Substitutions in a nanobody against a Frigidibacter DUF982 protein

The nanobody covers a mostly helical surface of the DUF982 domain-containing protein from Frigidibacter, where nonpolar side chains lie among charged ones. Every structure and effect on binding described here is a computed estimate, and none has been measured.

Target, possibly one domain of the protein: MADWIKAVRLADDHGGRGILSVRGPVQAEVLMSSDRWPGVEGQKMSEARRLNLFAITGLVADEVARNAFVAAAREGGLRIIES

Starting nanobody: QVQLQESGGGLVQPGGSLRLSCAASGDVSSILVVGWYRQSPGKQRELVATISNLGSTNHVYSVKGRFTISRENAKNAWYLQMNSLKPEDTGVYYCHAVFFSESRSWGQGTQVTVSS

Backbone model:
């Protein structure tokens, strides 16, 4: 299953968007590909999108995809609440 | 409900080529990623290649350079072009879709046999 045991909760301190809760790699990919994702695509975001698609298709463990997504969020200036 | 149907399998000699097709019925705009998987007798089903809704592709190492996943939006179809086929490529090939809703769909499979 692709859902993470512990959701990733994100705060955008600069955007005023409140708290986002991301429960798995499908939700992560949707968010990262949206206009709401901050900044331009950097190394961590590129890697996270790749690994999340791999987790969706079963090639890598869900935790690998989760860790990559956390790194991408930090690269984009988002703060992790309760990582 | 989206249903997937594979076609294009068959018997081919080593070094030969096949093109597998996966046709989808219904609204394919809800699909996030399509993958081709294969299963040899006595083994677990394994990923072969993926293509995302934005066109990004990935191929596993064992088929890189020989297989190419693609899609044709006008026909709601995805393809796996298989070149330089080897006996170890023998198996049942499945099309798999993951949706934005997080649901998943599998085709019924098409047999590929690479043998002298």
């Amino acid at each position: 299953m692709a859902d993470w045991i512990k959701a990733v909760r994100l705060a955008d301190d600069h955007g005023g968007r409140g708290i986002l809760s991301v429960r798995g790699p499908v939700q992560a990919e949707v968010l990262m590909s949206s206009d709401r994702w901050p900044g331009v695509e950097g190394q961590k975001m590129s890697e996270a999108r790749r690994l999340n698609l791999f987790a969706i298709t079963g090639l890598v463990a869900d935790e690998v995809a989760r860790n990559a997504f956390v790194a991408a969020a930090r690269e984009g200036g988002l703060r992790i609440i309760e990582s | 409900q989206v249903q997937l149907q594979e076609s294009g399998g068959g018997l081919v000699q080593p070094g030969g080529s096949l093109r597998l097709s996966c046709a989808a019925s219904g609204d394919v705009s809800s699909i996030l990623v399509v993958g081709w998987y294969r299963q040899s007798p006595g083994k677990q089903r394994e990923l072969v290649a993926t293509i995302s809704n934005l066109g990004s592709t990935n191929h596993v190492y064992s088929v890189k350079g020989r297989f190419t996943i693609s899609r044709e939006n006008a026909k709601n179809a995805w393809y796996l072009q298989m070149n330089s086929l080897k006996p170890e490529d023998t198996g049942v090939y499945y099309c798999h879709a993951v949706f934005f809703s997080e649901s998943r769909s599998w085709g019924q499979g098409t047999q590929v046999t690479v043998s002298s």

Numbering is sequential along each chain and follows no antibody scheme. All substitutions are in the binder. Each mutant is made from and compared with the template, the highest-ranking design up to that point.

1. V to I at position 98 ranks worse than the starting design. This CDR3 valine rests against target I56, and with isoleucine the complex cannot be modelled reliably. The extra carbon may fit poorly here, although no dependable contacts are available to show it.

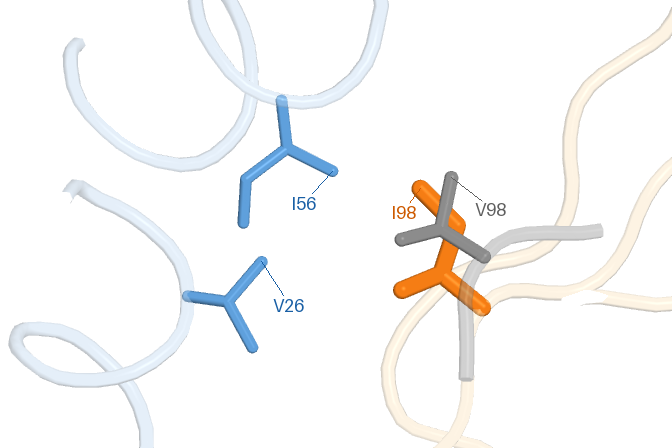
V to I at position 98 near target V26 and I56, with the old side chain gray, the new one orange and target residues blue. Only one of the repeated predictions is pictured each time, with dashes for its possible hydrogen bonds; a bond that most other predictions lack is treated as absent in the text.

2. Combining L to V at position 32 with V to I at position 98 also ranks worse. In CDR1, L32 lies against target V26 and E29, which a shorter valine might struggle to reach. The mutant's placement is uncertain, however, and I98 alone is already unfavorable.

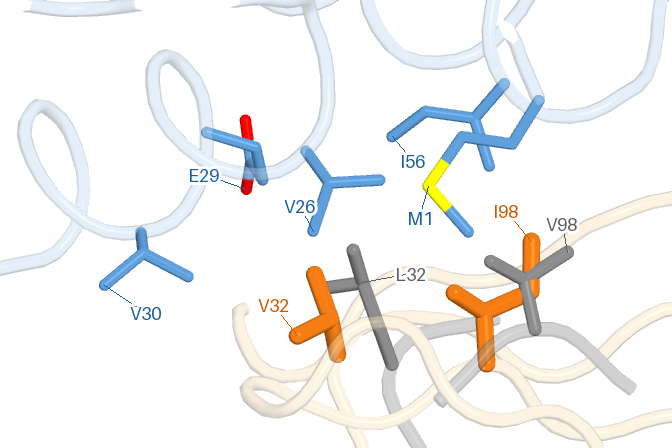
L to V at position 32 and V to I at position 98, near target V26, E29, V30 and I56.

3. A mutant with V to L at position 98 and R to L at position 104 is predicted to bind more weakly. Both original residues meet target I56, V98 through nonpolar contact and R104 through a hydrogen bond to its backbone. A leucine side chain cannot donate that bond, but no reliable complex emerges and either substitution could be responsible.

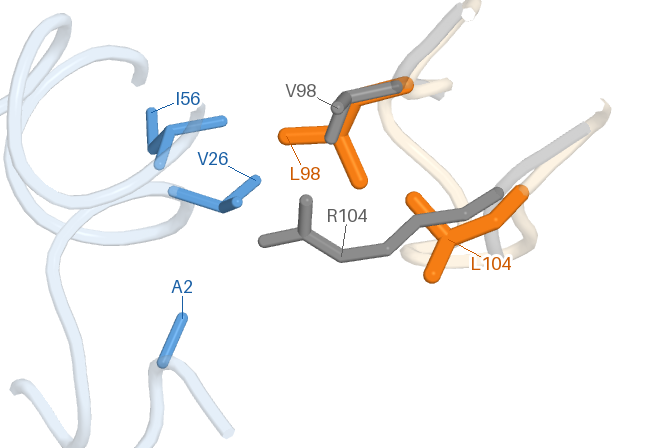
V to L at position 98 and R to L at position 104, laid onto the template's pose near target A2, V26 and I56.

4. V to I at position 98 together with E to G at position 102 ranks worse. Binder E102 touches target V26 and sits near the like charge of target D3. Glycine removes the presumed repulsion, but also the side chain that meets V26. The binding position is unresolved, and I98 obscures glycine's own effect.

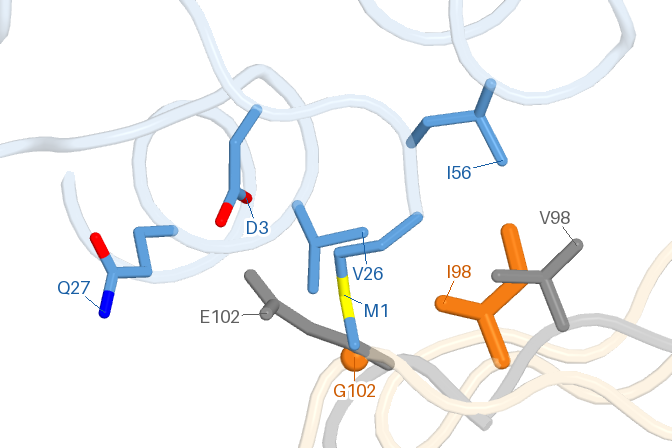
V to I at position 98 and E to G at position 102, near target D3, V26 and I56.

5. T to P at position 50 is predicted to bind more tightly and becomes the template. The CDR2 threonine touches target T57; proline keeps that contact and adds target F54. Its compact, nonpolar ring plausibly suits the aromatic neighbor and may also steady the binder's backbone.

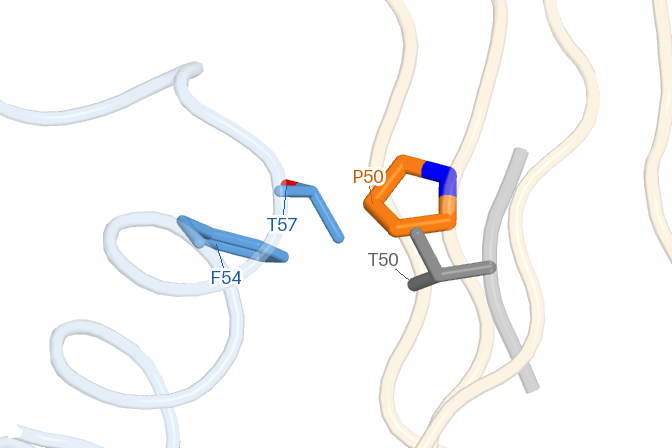
T to P at position 50 beside target F54 and T57.

6. E to Y at position 102 ranks below the new template. There, E102 contacts target M1 and V26 and, while still near D3, forms a salt bridge with target R23. Tyrosine gives up that charge pairing and introduces a bulky ring. Either might matter, but the mutant's orientation is too uncertain to tell.

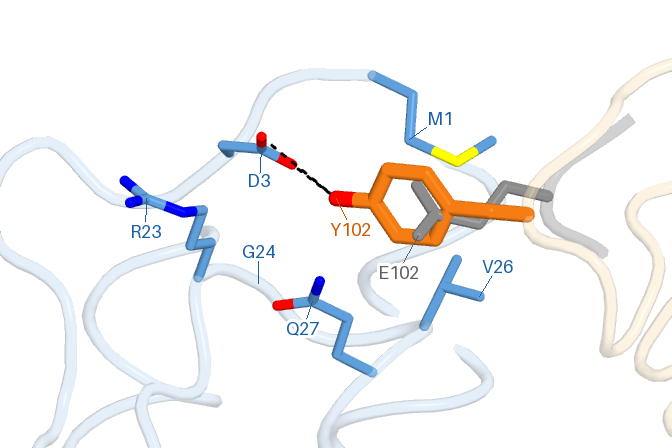
E to Y at position 102 near target M1, D3, R23 and V26.

7. With V to L at position 33, predicted binding is weaker. This CDR1 valine nestles against target L53, I56 and T57, whereas the leucine mutant finds no dependable placement. Both residues are hydrophobic, which suggests that size or branching matters here.

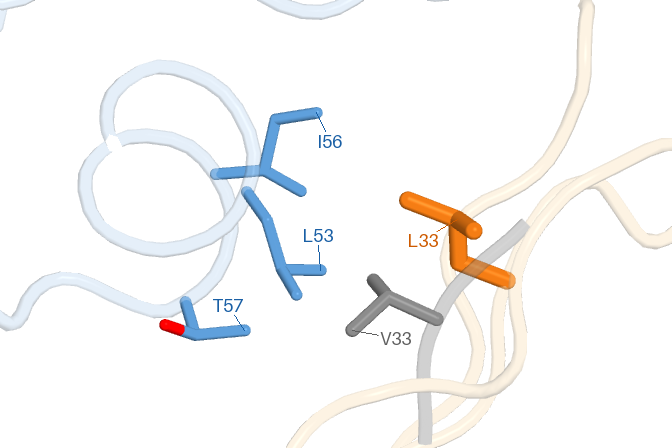
V to L at position 33 beside target L53, I56 and T57.

8. L to F at position 32 paired with E to H at position 102 ranks worse. Binder L32 lies against target V26, E29 and I56, where a rigid ring could crowd, and histidine cannot replace glutamate's salt bridge to target R23. The complex is poorly defined, and the two effects cannot be separated.

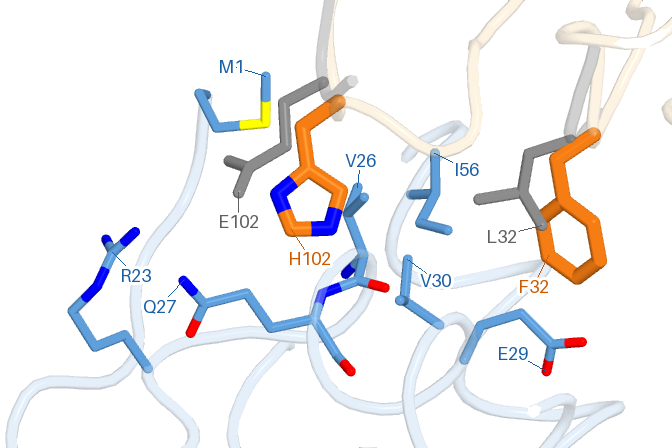
L to F at position 32 and E to H at position 102, laid onto the template's pose near target R23, V26, E29 and I56.

9. P to A at position 50 with V to F at position 98 ranks about the same, so the template stays. Alanine keeps target F54 but loses target T57, which phenylalanine now reaches alongside I56. Binder L32 and L54 also gain contact with target L53. Gains and losses may cancel, and in this setting position 98 can evidently hold a large side chain.

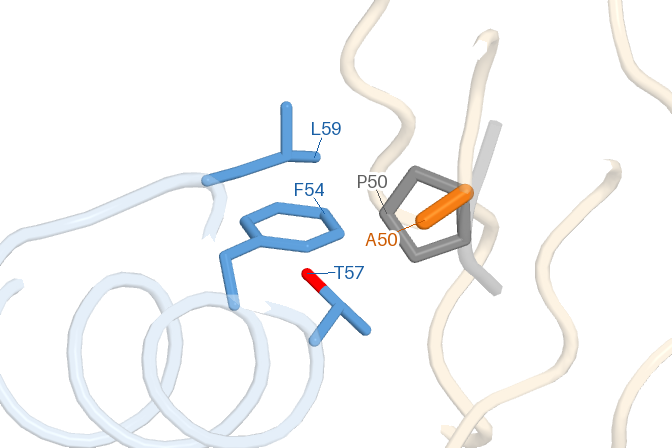
P to A at position 50 near target F54, T57 and L59.

10. T to N at position 57 ranks far better and is carried forward. The binder's threonine only grazes target F54, and asparagine makes no lasting contact. The gains lie elsewhere: binder S52 hydrogen-bonds to target E29, binder L54 meets target V30, and binder Y61 meets target R50. The effect is presumably indirect, perhaps through a different seating of CDR2.

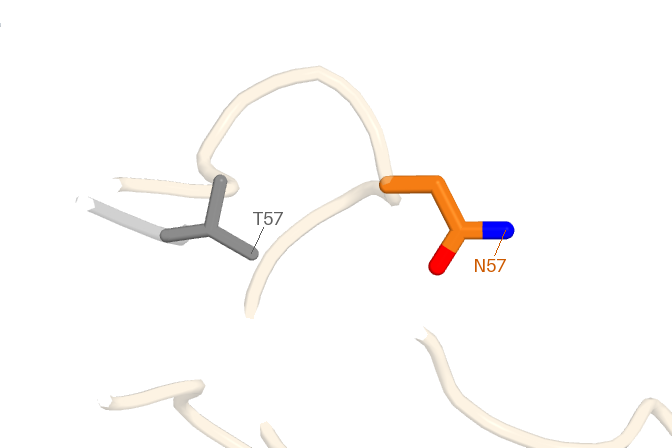
T to N at position 57, with the old binder laid onto the new pose and no target residue close enough to draw.

11. S to N at position 56 combined with E to K at position 102 is predicted to bind more tightly, and both enter the template. Neither residue at 56 holds a steady contact. Lysine keeps target M1 and V26 while replacing the like-charge encounter with target D3 by a salt bridge. Binder L32 gains target E29 and I56, and binder P50 loses target T57. Charge reversal is an attractive explanation, but no mutant isolates it from N56.

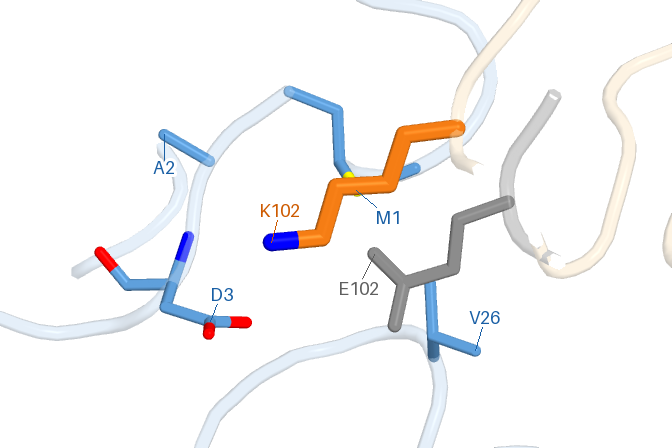
E to K at position 102 near target M1, A2, D3 and V26.

12. S to K at position 52 ranks far worse. The serine hydrogen-bonds to target E29, and although lysine could in principle pair with that acid, no trustworthy complex results. The long side chain may lack room, or its charge may be unwelcome near target R49.

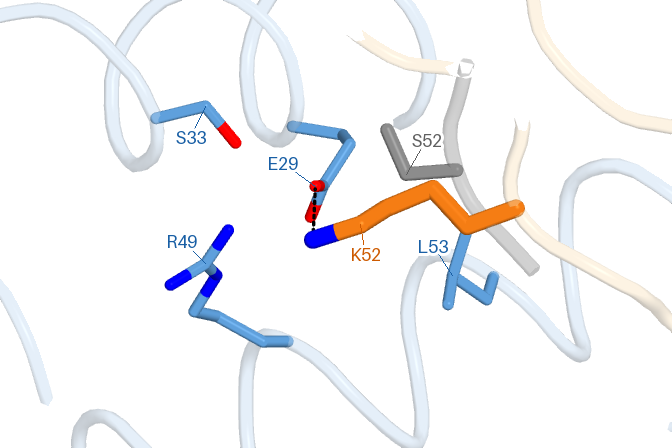
S to K at position 52 near target E29, S33, R49 and L53.

13. Reverting P to T at position 50 is predicted to bind far more weakly. Threonine retains target L53 and F54 and adds target T57, while binder N56 gains hydrogen bonds to target E29 and the R49 backbone. However, binder L32 loses target E29 and binder K102 loses target V26. The contacts do not readily explain so large a drop; proline's rigidity may count.

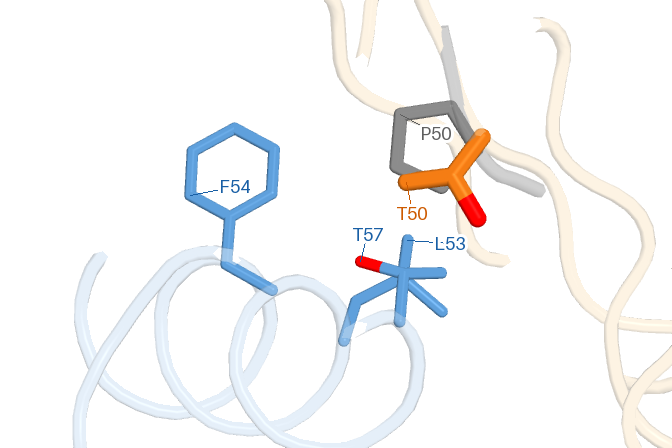
P to T at position 50 beside target L53, F54 and T57.

14. P to T at position 50 with S to N at position 52 likewise ranks far worse. The template's contacts from these positions, to target L53, F54 and E29, cannot be followed into the unreliably placed mutant. Since T50 alone causes a large drop, N52 need not be at fault.

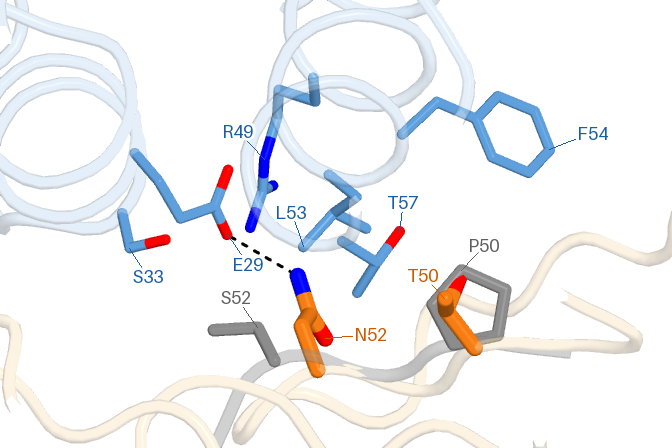
P to T at position 50 and S to N at position 52, near target E29, S33, L53 and F54.

15. S to N at position 52 alone leaves predicted binding essentially unchanged and is not kept. Asparagine preserves the hydrogen bond to target E29 and adds another to target S33. Binder P50 and N58 gain contacts, but binder L32 loses target I56 and binder L54 loses target E29 and V30. This looks like an even trade, with a small, neutral polar residue acceptable in either form.

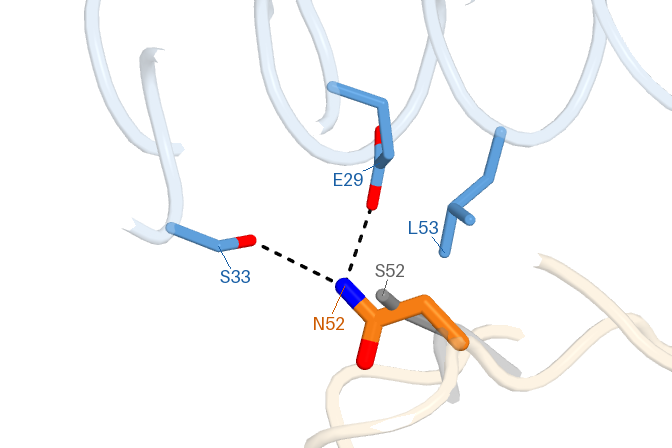
S to N at position 52 near target E29, S33 and L53.

16. P to L at position 50 ranks far worse. Leucine touches target L53, F54 and T57, and binder N57 and H59 gain contacts. Yet binder Y37 loses its hydrogen bond to the target T57 backbone, binder L47 loses that same threonine, and binder L32 loses target E29. The larger side chain may displace the framework, so hydrophobicity alone seems insufficient.

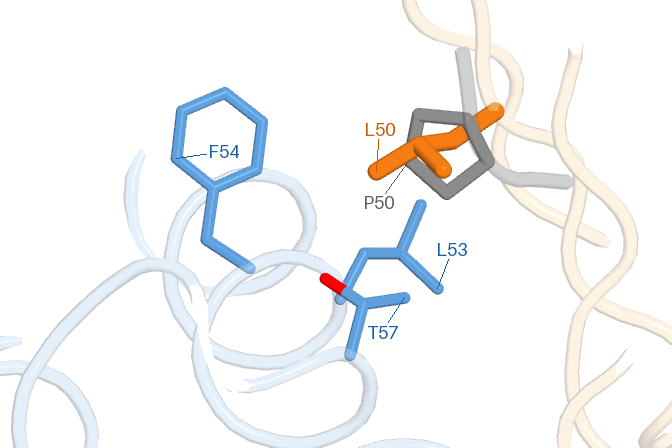
P to L at position 50 beside target L53, F54 and T57.

The best design overall is mutant 11, which carries P50, N56, N57 and K102. It ranks far better than the start, and its interface is predicted with confidence.

Final nanobody: QVQLQESGGGLVQPGGSLRLSCAASGDVSSILVVGWYRQSPGKQRELVAPISNLGNNNHVYSVKGRFTISRENAKNAWYLQMNSLKPEDTGVYYCHAVFFSKSRSWGQGTQVTVSS

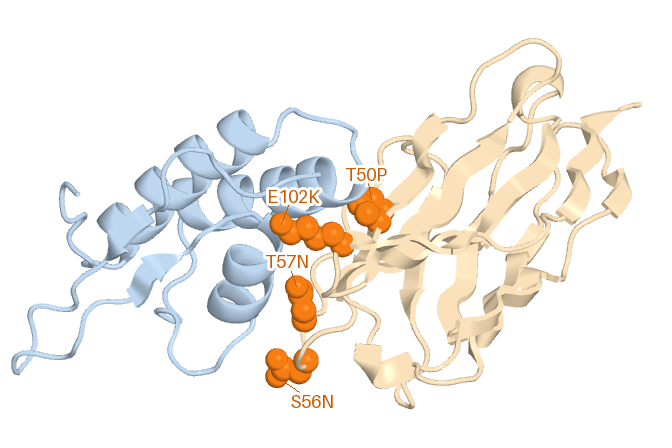
The final complex, with the target pale blue, the binder pale orange and side chains that differ from the start as orange spheres.

The predictions favor a binder that covers target L53, F54, I56 and T57 with closely fitting nonpolar side chains, here V33, L47, P50 and V98. Binder L32, L54 and F100 extend this cover across target V26, E29 and V30, while Y61 lies against target R49, R50 and L53. Binder Y37 and R104 supply hydrogen bonds to the target backbone at T57 and I56, respectively.

Among the binder positions tested, 50 favors proline, 52 a small, neutral hydrogen-bonding partner for target E29, and 57 asparagine over threonine despite its lack of direct contact. Lysine at 102 complements target D3, although it is tested only alongside N56. The predictions argue against leucine at 33, threonine or leucine at 50, lysine at 52, isoleucine at 98 and tyrosine at 102. They also caution against adding local contacts at the expense of established ones elsewhere.